The binder covered a surface of VC_2383, an uncharacterized HTH-type transcriptional regulator from Vibrio cholerae serotype O1, where a β-strand lay beside helical segments, presenting backbone groups along with aromatic, aliphatic and polar side chains. All structures and binding outcomes described here were computational predictions, and none was measured.

Target sequence: MLLEGIETLLVLSKEKTMSRTGSQLYISQSAVSKRIANLEKKLGKKLIVPAGRHIKLTADAEQLIASIGPTFNELHGLIFEQQTLEDNTLLRMDCSETLVAGYLGQTMGQHRKQDPHWVITTNHTPRIVENVQSGKATLGFCAGYLPANHGLLTFHLGDEPFTVISQAPLHALPSELITNDLANPANTYQAAMLHKQGIRPAMEMDSYTAAAQLALGGMLPALVPRSIVSTLKIEPQHCFDFAELADLTRPIHICLRASRYRSSRVQALITALHDAVPKAVLAPSA

Starting binder sequence: MRDRLEVLETQLETARRRKPSESEKSIYRQMLEQARRELEESPGDDSEMRREVIRAYRELERILNQ

Structure prediction before any mutation:
Amino acid sequence: MLLEGIETLLVLSKEKTMSRTGSQLYISQSAVSKRIANLEKKLGKKLIVPAGRHIKLTADAEQLIASIGPTFNELHGLIFEQQTLEDNTLLRMDCSETLVAGYLGQTMGQHRKQDPHWVITTNHTPRIVENVQSGKATLGFCAGYLPANHGLLTFHLGDEPFTVISQAPLHALPSELITNDLANPANTYQAAMLHKQGIRPAMEMDSYTAAAQLALGGMLPALVPRSIVSTLKIEPQHCFDFAELADLTRPIHICLRASRYRSSRVQALITALHDAVPKAVLAPSA
Amino acid sequence: MRDRLEVLETQLETARRRKPSESEKSIYRQMLEQARRELEESPGDDSEMRREVIRAYRELERILNQ
Repeated sequence: MLLEGIETLLVLSKEKTMSRTGSQLYISQSAVSKRIANLEKKLGKKLIVPAGRHIKLTADAEQLIASIGPTFNELHGLIFEQQTLEDNTLLRMDCSETLVAGYLGQTMGQHRKQDPHWVITTNHTPRIVENVQSGKATLGFCAGYLPANHGLLTFHLGDEPFTVISQAPLHALPSELITNDLANPANTYQAAMLHKQGIRPAMEMDSYTAAAQLALGGMLPALVPRSIVSTLKIEPQHCFDFAELADLTRPIHICLRASRYRSSRVQALITALHDAVPKAVLAPSA
Repeated sequence: MRDRLEVLETQLETARRRKPSESEKSIYRQMLEQARRELEESPGDDSEMRREVIRAYRELERILNQ
């Protein structure tokens, strides 16, 4: 009843028409319309308005989908685990962009052949953790330190080293670097190391890819994680490692709510993510 | 502690069906470490759930060390 209405609204938000929604749910277009109308009556809010061939969601509908959709998907996954039906519930992985760009292409392309029912979104680690805690994401794939007291099941995949990118050869540790956003709490460890070494973050970028490209163009050297070298296929002659920065690493984690671990599909994704990060890229264990 | 038991038992089911890969062993080690820390954080909580976690911990550790 209420859950039928929410399910119908979620499908309608993706399919955009009553007809396609009905086809997806194996019900008539009129049944779709009735379920939405009943949901609107129960909530006391308009959720849809007509827009030509398609429907348009109201602001109230968009807020409802954002707040309830992840929890509804989690409930569906748990119910399907108790049934003999094939589990095709959409799994959402919220990932640090650099890890997607550097490591996930081939492994996740291969995994899609076995299980096509997942999507990747990208965010910074604090937002990823929030999305996993709320159930908006099934899994987090995080670069950098996790917030304290997150309450999640985590797997540490290793510590990713940084490197210095420069167009010209570097013969000593630079006094200035292009860096990422050091105000992001997930990156404060970088700020601490740079301060210890007397290095000024001359330019803070929201994108390591942008930082690397500026460095390759000769502006200033850039401090980037090794995943960027993989992403951009940066030649070794442009990568410079300094003993003073050898301890500068970032952890790579998978995080999830512990209740999601019982899904075999989730376990398979965790293994795929674990295998996607090459051990050769990671810092040696202490 | 209930969530911890469910995670460990889920992993034991997989481990009994096939020999773990090196990546799976890495995951198992982390599960064991997390369980150990939880048990240490509540040493006065002597419950049936706690005893079941210890049992599952020991069984998964045994499989890992084969």

The binder had 66 residues, so every three-digit residue number below belongs to the target. On binder helix 1, D3 lay against A258, V7, T10 and Q11 gathered around Y261, E6 formed a salt bridge with R262, and T14 hydrogen-bonded to Q267. On helix 2, I27, Q30 and M31 met F155, S23 and S26 hydrogen-bonded to D275 and H274, and Q30 and Q34 bonded to the strand backbone. Each step modified the best design so far.

The first step, R4W+V7K, replaced an arginine that grazed L153 and a valine resting against L153 and Y261. It ranked worse, and the binder could not be placed reliably. A charged lysine probably suited the valine's nonpolar surroundings poorly, although the tryptophan may have contributed.

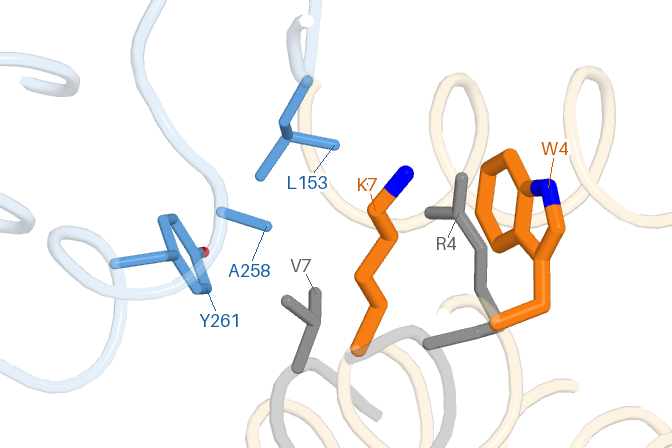
R4W+V7K near target L153, A258 and Y261, with old side chains in gray, new ones in orange and target residues in blue. These views use one predicted model apiece and draw its polar contacts as dashes; the text counts only contacts that most of the models share.

E61D shortened an acidic side chain on helix 3 that had no persistent contact with the target. It was predicted to be neutral and was not retained. The aspartate kept the charge and likewise stayed out of the interface.

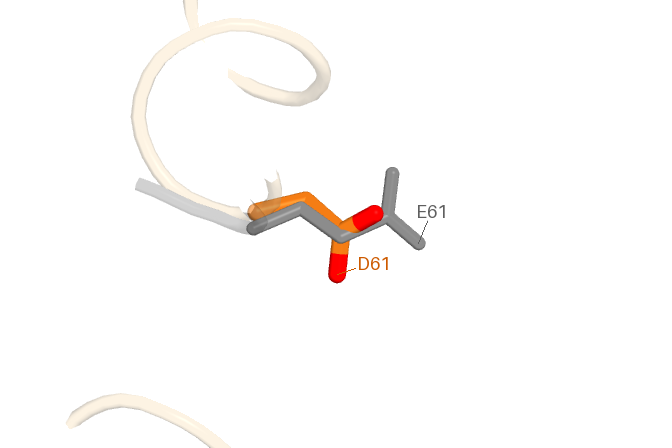
E61D, with no target residue near enough to show.

S26V+I27V altered the serine bonded to H274 and the isoleucine lying on F155. The calculation disfavored the pair and yielded no dependable binding geometry. Valine lacks both the hydroxyl of serine and one carbon of isoleucine, so a lost hydrogen bond or looser packing could have been responsible.

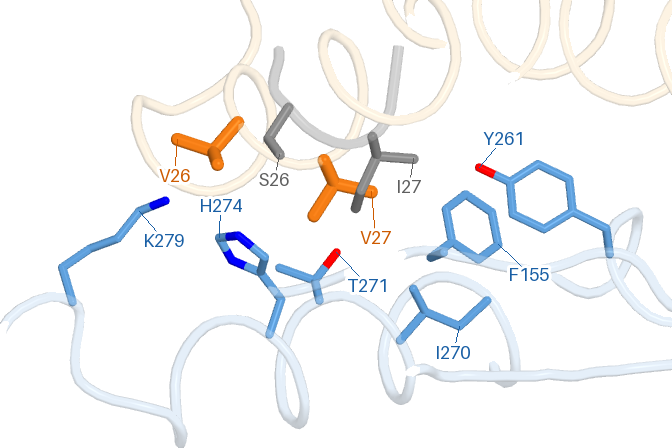
S26V+I27V beside target F155, I270, T271 and H274.

S23N exchanged the serine that hydrogen-bonded to D275 for a larger polar residue. Predicted affinity was lower, and the binder's placement became uncertain. The amide may have been unable to reproduce the geometry of the short hydroxyl.

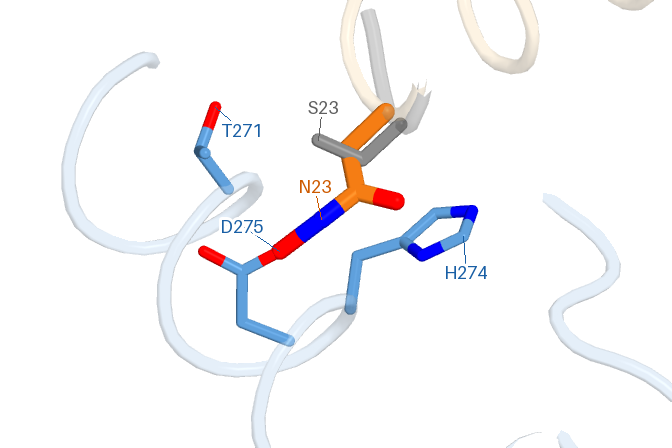
S23N with target T271, H274 and D275.

S23N+Q34G combined that substitution at the D275 contact with removal of the glutamine bonded to the T154 backbone. This ranked worse than the starting design, with no well-defined complex. Glycine cannot supply that side-chain bond and tends to destabilize helices, but S23N alone could have accounted for the result.

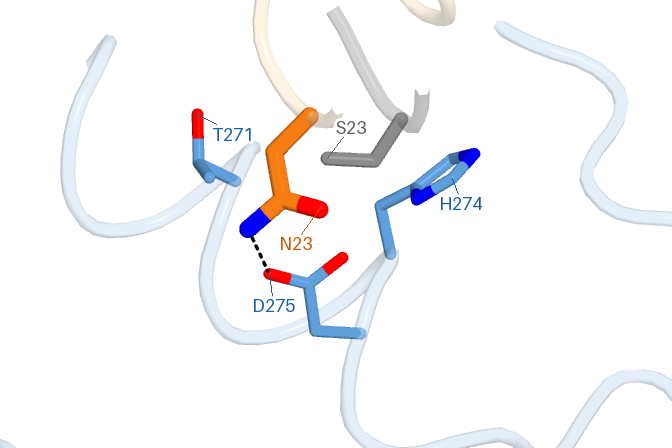
S23N from the S23N+Q34G pair, near target T271, H274 and D275.

S42N changed a loop residue with no regular partner on the target. The ranking was essentially unchanged, and the starting design was kept. The asparagine found no partner either, although V7 gained a contact with A258.

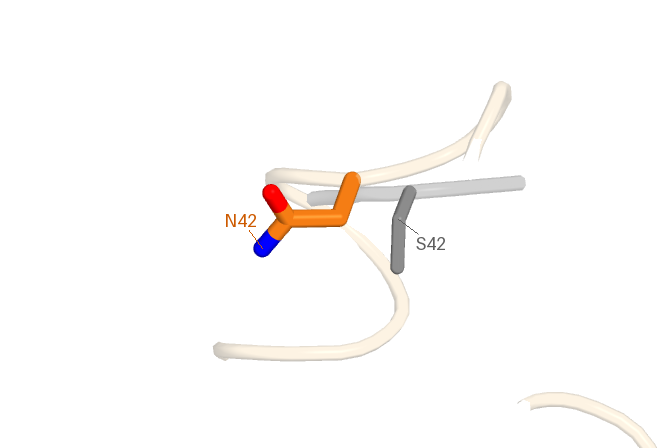
S42N, with no target residue in range.

P20L replaced a proline in the loop between helices 1 and 2, also without lasting target contact. The modelled interface improved greatly, and this became the best design so far. The contacts did not explain the gain: L20 did not engage the target, and the E6 salt bridge to R262 and the M31 contact with Y261 disappeared. Releasing proline's backbone constraint may have let the helices settle more favorably.

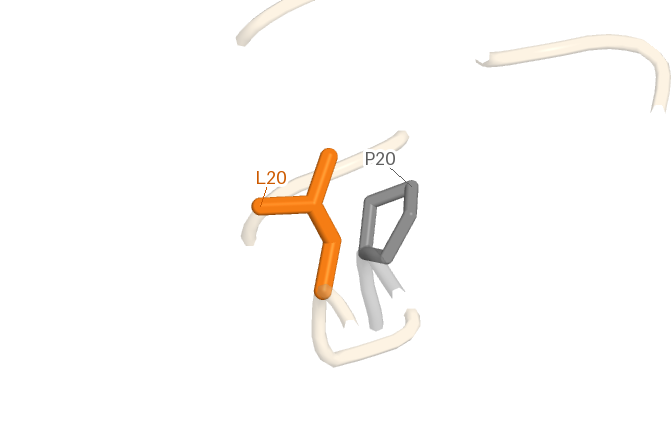
P20L in the binder loop, with no target residue close enough to draw.

In the P20L design, I27 sat among F155, I270, T271 and H274, and I27W enlarged it. The substitution was predicted to be strongly deleterious. The indole reached L157 but left T271. Q30 gained a hydrogen bond to H274 while losing its packing against F155 and H156, and Q34 lost its bond to T154, suggesting that the bulky ring pried helix 2 from the strand.

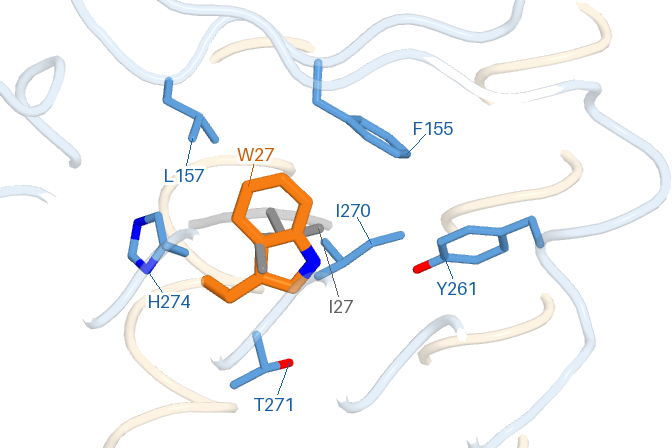
I27W among target F155, L157, I270 and H274.

E6D+M31I shortened a glutamate that no longer engaged the target and replaced a methionine touching L153 and F155. The pair ranked better and was carried forward. D6 made no consistent contact, while I31 rested on F155. A less flexible hydrophobic side chain may have suited that ring, but the two substitutions were not tested separately.

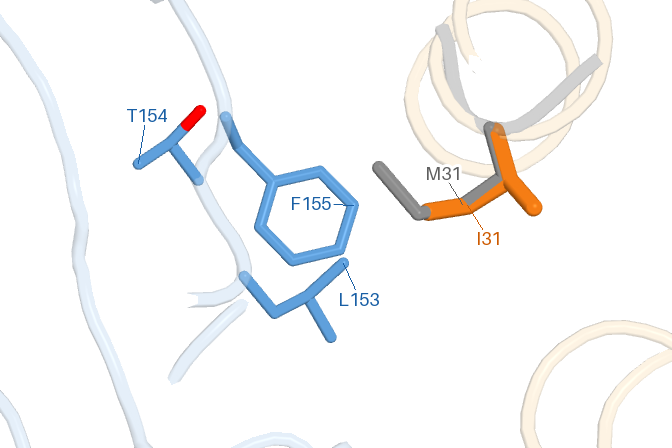
M31I facing target L153, T154 and F155.

I27Y+Q30W introduced aromatic rings in place of the isoleucine contacting F155, I270, T271 and H274 and the glutamine that lay across F155 and H156, bonded to the H156 backbone. The modelled interface deteriorated. Y27 hydrogen-bonded to T271 but left F155 and I270, while W30 kept the backbone bond and spread onto L157, I270 and H274. The binder shifted, bringing R4 to the T154 backbone and V7 and Q34 to F155, but breaking the S23 and Q34 hydrogen bonds and the packing of Q11 against Y261. The new contacts apparently did not compensate for those displaced.

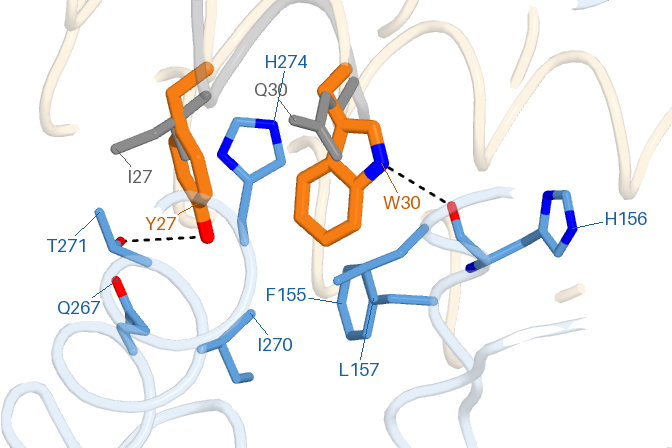
I27Y+Q30W near target F155, H156, T271 and H274, with the earlier binder superimposed on the new pose.

T10Y put a larger side chain where threonine touched Y261. It was disfavored by the calculation. The tyrosine retained Y261 and added packing and a hydrogen bond with R262, so the contacts offered no explanation for the decline.

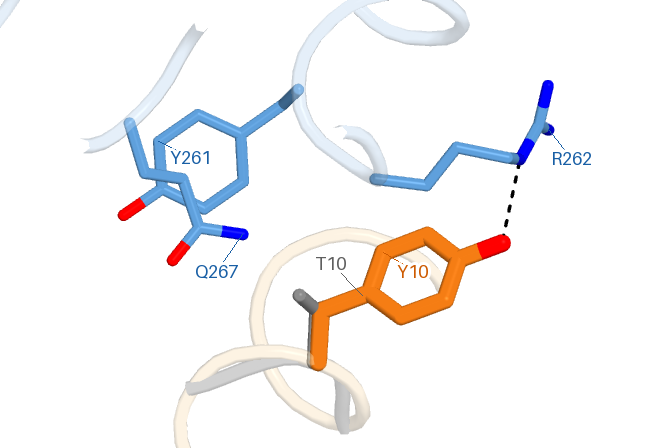
T10Y beside target Y261, R262 and Q267.

I27L+R36K swapped the isoleucine contacting F155, I270, T271 and H274 for its isomer and changed an arginine outside the interface. Predicted affinity was higher, and both substitutions joined the best design so far. L27 kept all those partners except T271, and K36 remained unengaged. Leucine's different branching plausibly fitted this hydrophobic patch better at the same volume, though a contribution from K36 could not be excluded.

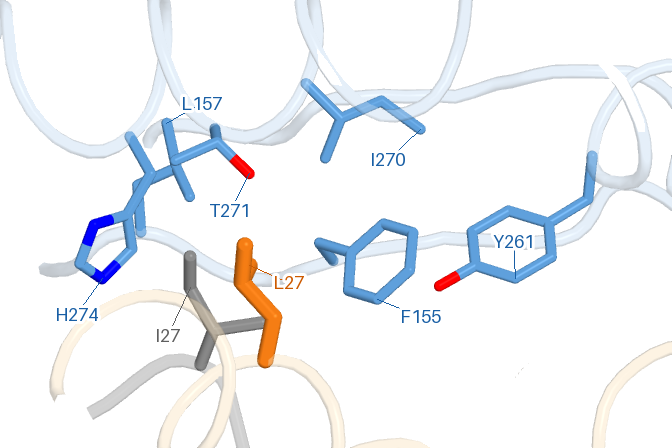
I27L among target F155, I270, T271 and H274.

Y28M+Q34L replaced a tyrosine that brushed Y261 and Q267 and the glutamine bonded to the T154 backbone. The design ranked far worse. M28 had no stable contact, L34 only skimmed L153 and T154, and I31 lost a contact with L153 that it had by then acquired, although T14 bonded to Q267 and S23 touched H274. The inability of a leucine side chain to hydrogen-bond to the strand was a likely cause, possibly compounded by loss of the tyrosine.

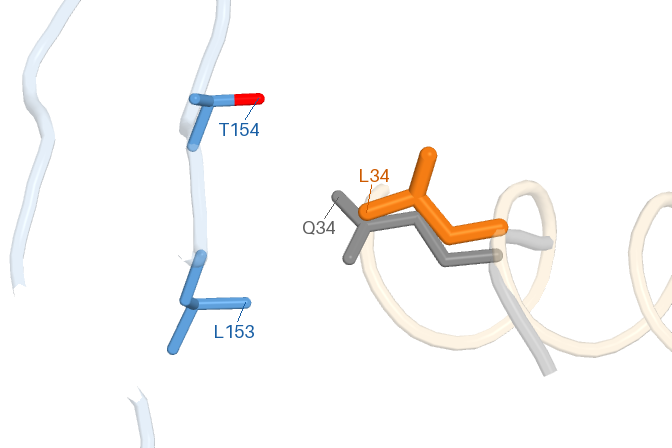
Q34L next to target L153 and T154.

D3L+Q11M made two helix 1 residues nonpolar: the aspartate against A258 and the glutamine that both touched and hydrogen-bonded to Y261. Predicted affinity was much lower. L3 lost A258, and M11 met Y261 without the bond. In a shifted pose, L27 left F155 and Q30 no longer lay against F155 and H156, while V7 reached F155 and Q30 and Q34 formed backbone bonds to L157 and H156. The original polar residues may have helped set the binder's register along the strand.

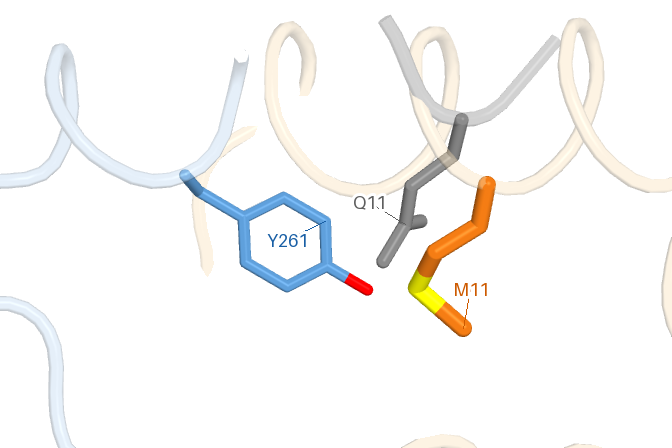
Q11M beside target Y261.

I54V+E61R changed two helix 3 residues, neither in sustained contact with the target. The pair was predicted to be neutral and was not adopted. Both positions stayed clear of the interface, which probably explained why even a charge reversal was tolerated, although I31 lost its contact with L153.

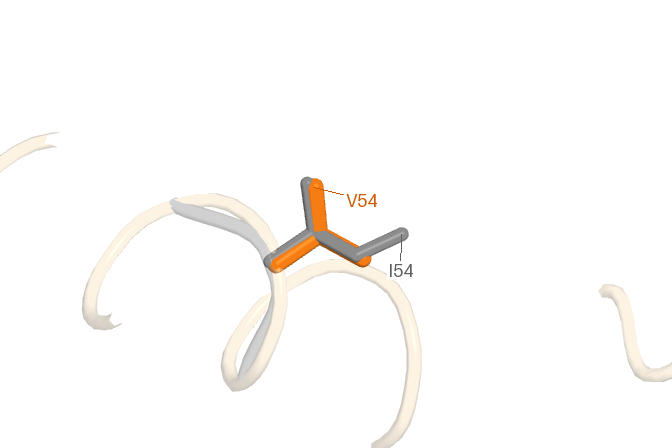
I54V, with no target residue nearby to display.

L27A+Y28K truncated the leucine lying against F155, I270 and H274 and placed a charge where tyrosine lightly touched Y261 and Q267. The calculation strongly disfavored it, and no reliable pose emerged. Alanine probably left the hydrophobic patch unfilled, though the lysine may have shared responsibility.

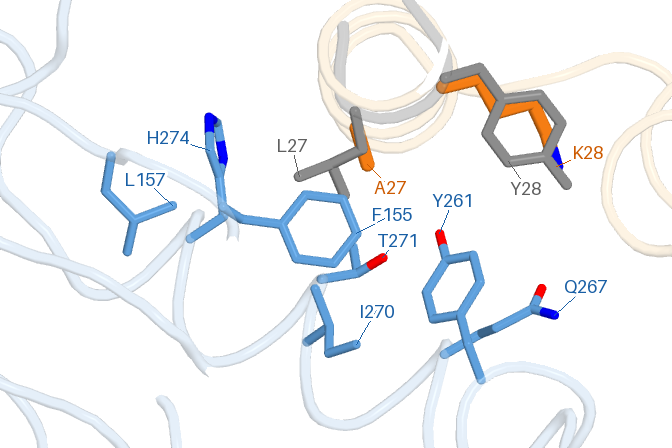
L27A+Y28K near target F155, Y261, Q267, I270 and H274.

The best design overall carried E6D+P20L+I27L+M31I+R36K. It ranked far better than the starting design, and its interface was predicted with confidence.

Final binder sequence: MRDRLDVLETQLETARRRKLSESEKSLYRQILEQAKRELEESPGDDSEMRREVIRAYRELERILNQ

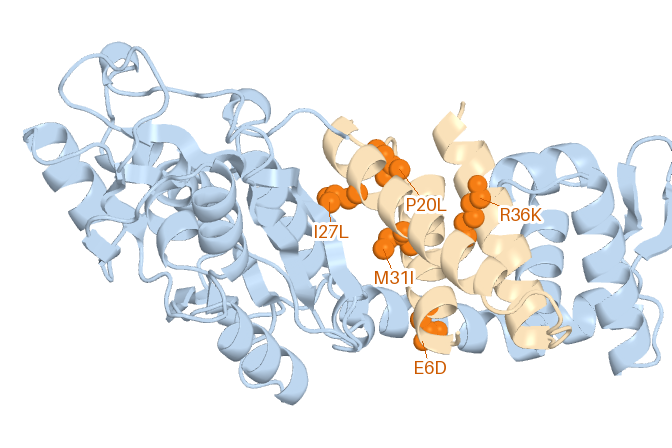
The final complex, with the target in pale blue, the binder in pale orange and side chains differing from the start as orange spheres.

Taken together, the predictions favored a binder with a medium-sized aliphatic center flanked by hydrogen bonds. At binder position 27, leucine or isoleucine covered target F155, I270 and H274, supported by isoleucine at 31 against L153 and F155. Around them, the favored design kept a small serine at 23 for D275 and glutamines at 30 and 34 for the backbone of H156 and T154. Helix 1 met Y261 with a nonpolar valine at 7, a compact threonine at 10 and a hydrogen-bonding glutamine at 11, while D3 lay against A258. Leucine was strongly preferred to proline at loop position 20 despite making no steady contact, whereas the substitutions tried at 42, 54 and 61 mattered little.

The predictions argued against tryptophan at 27, tyrosine at 10 and asparagine at 23. Paired substitutions also cautioned, less directly, against shrinking position 27, placing aromatic rings at both 27 and 30, introducing lysine at 7 or 28, and removing the hydrogen-bonding side chains at 11, 26 or 34.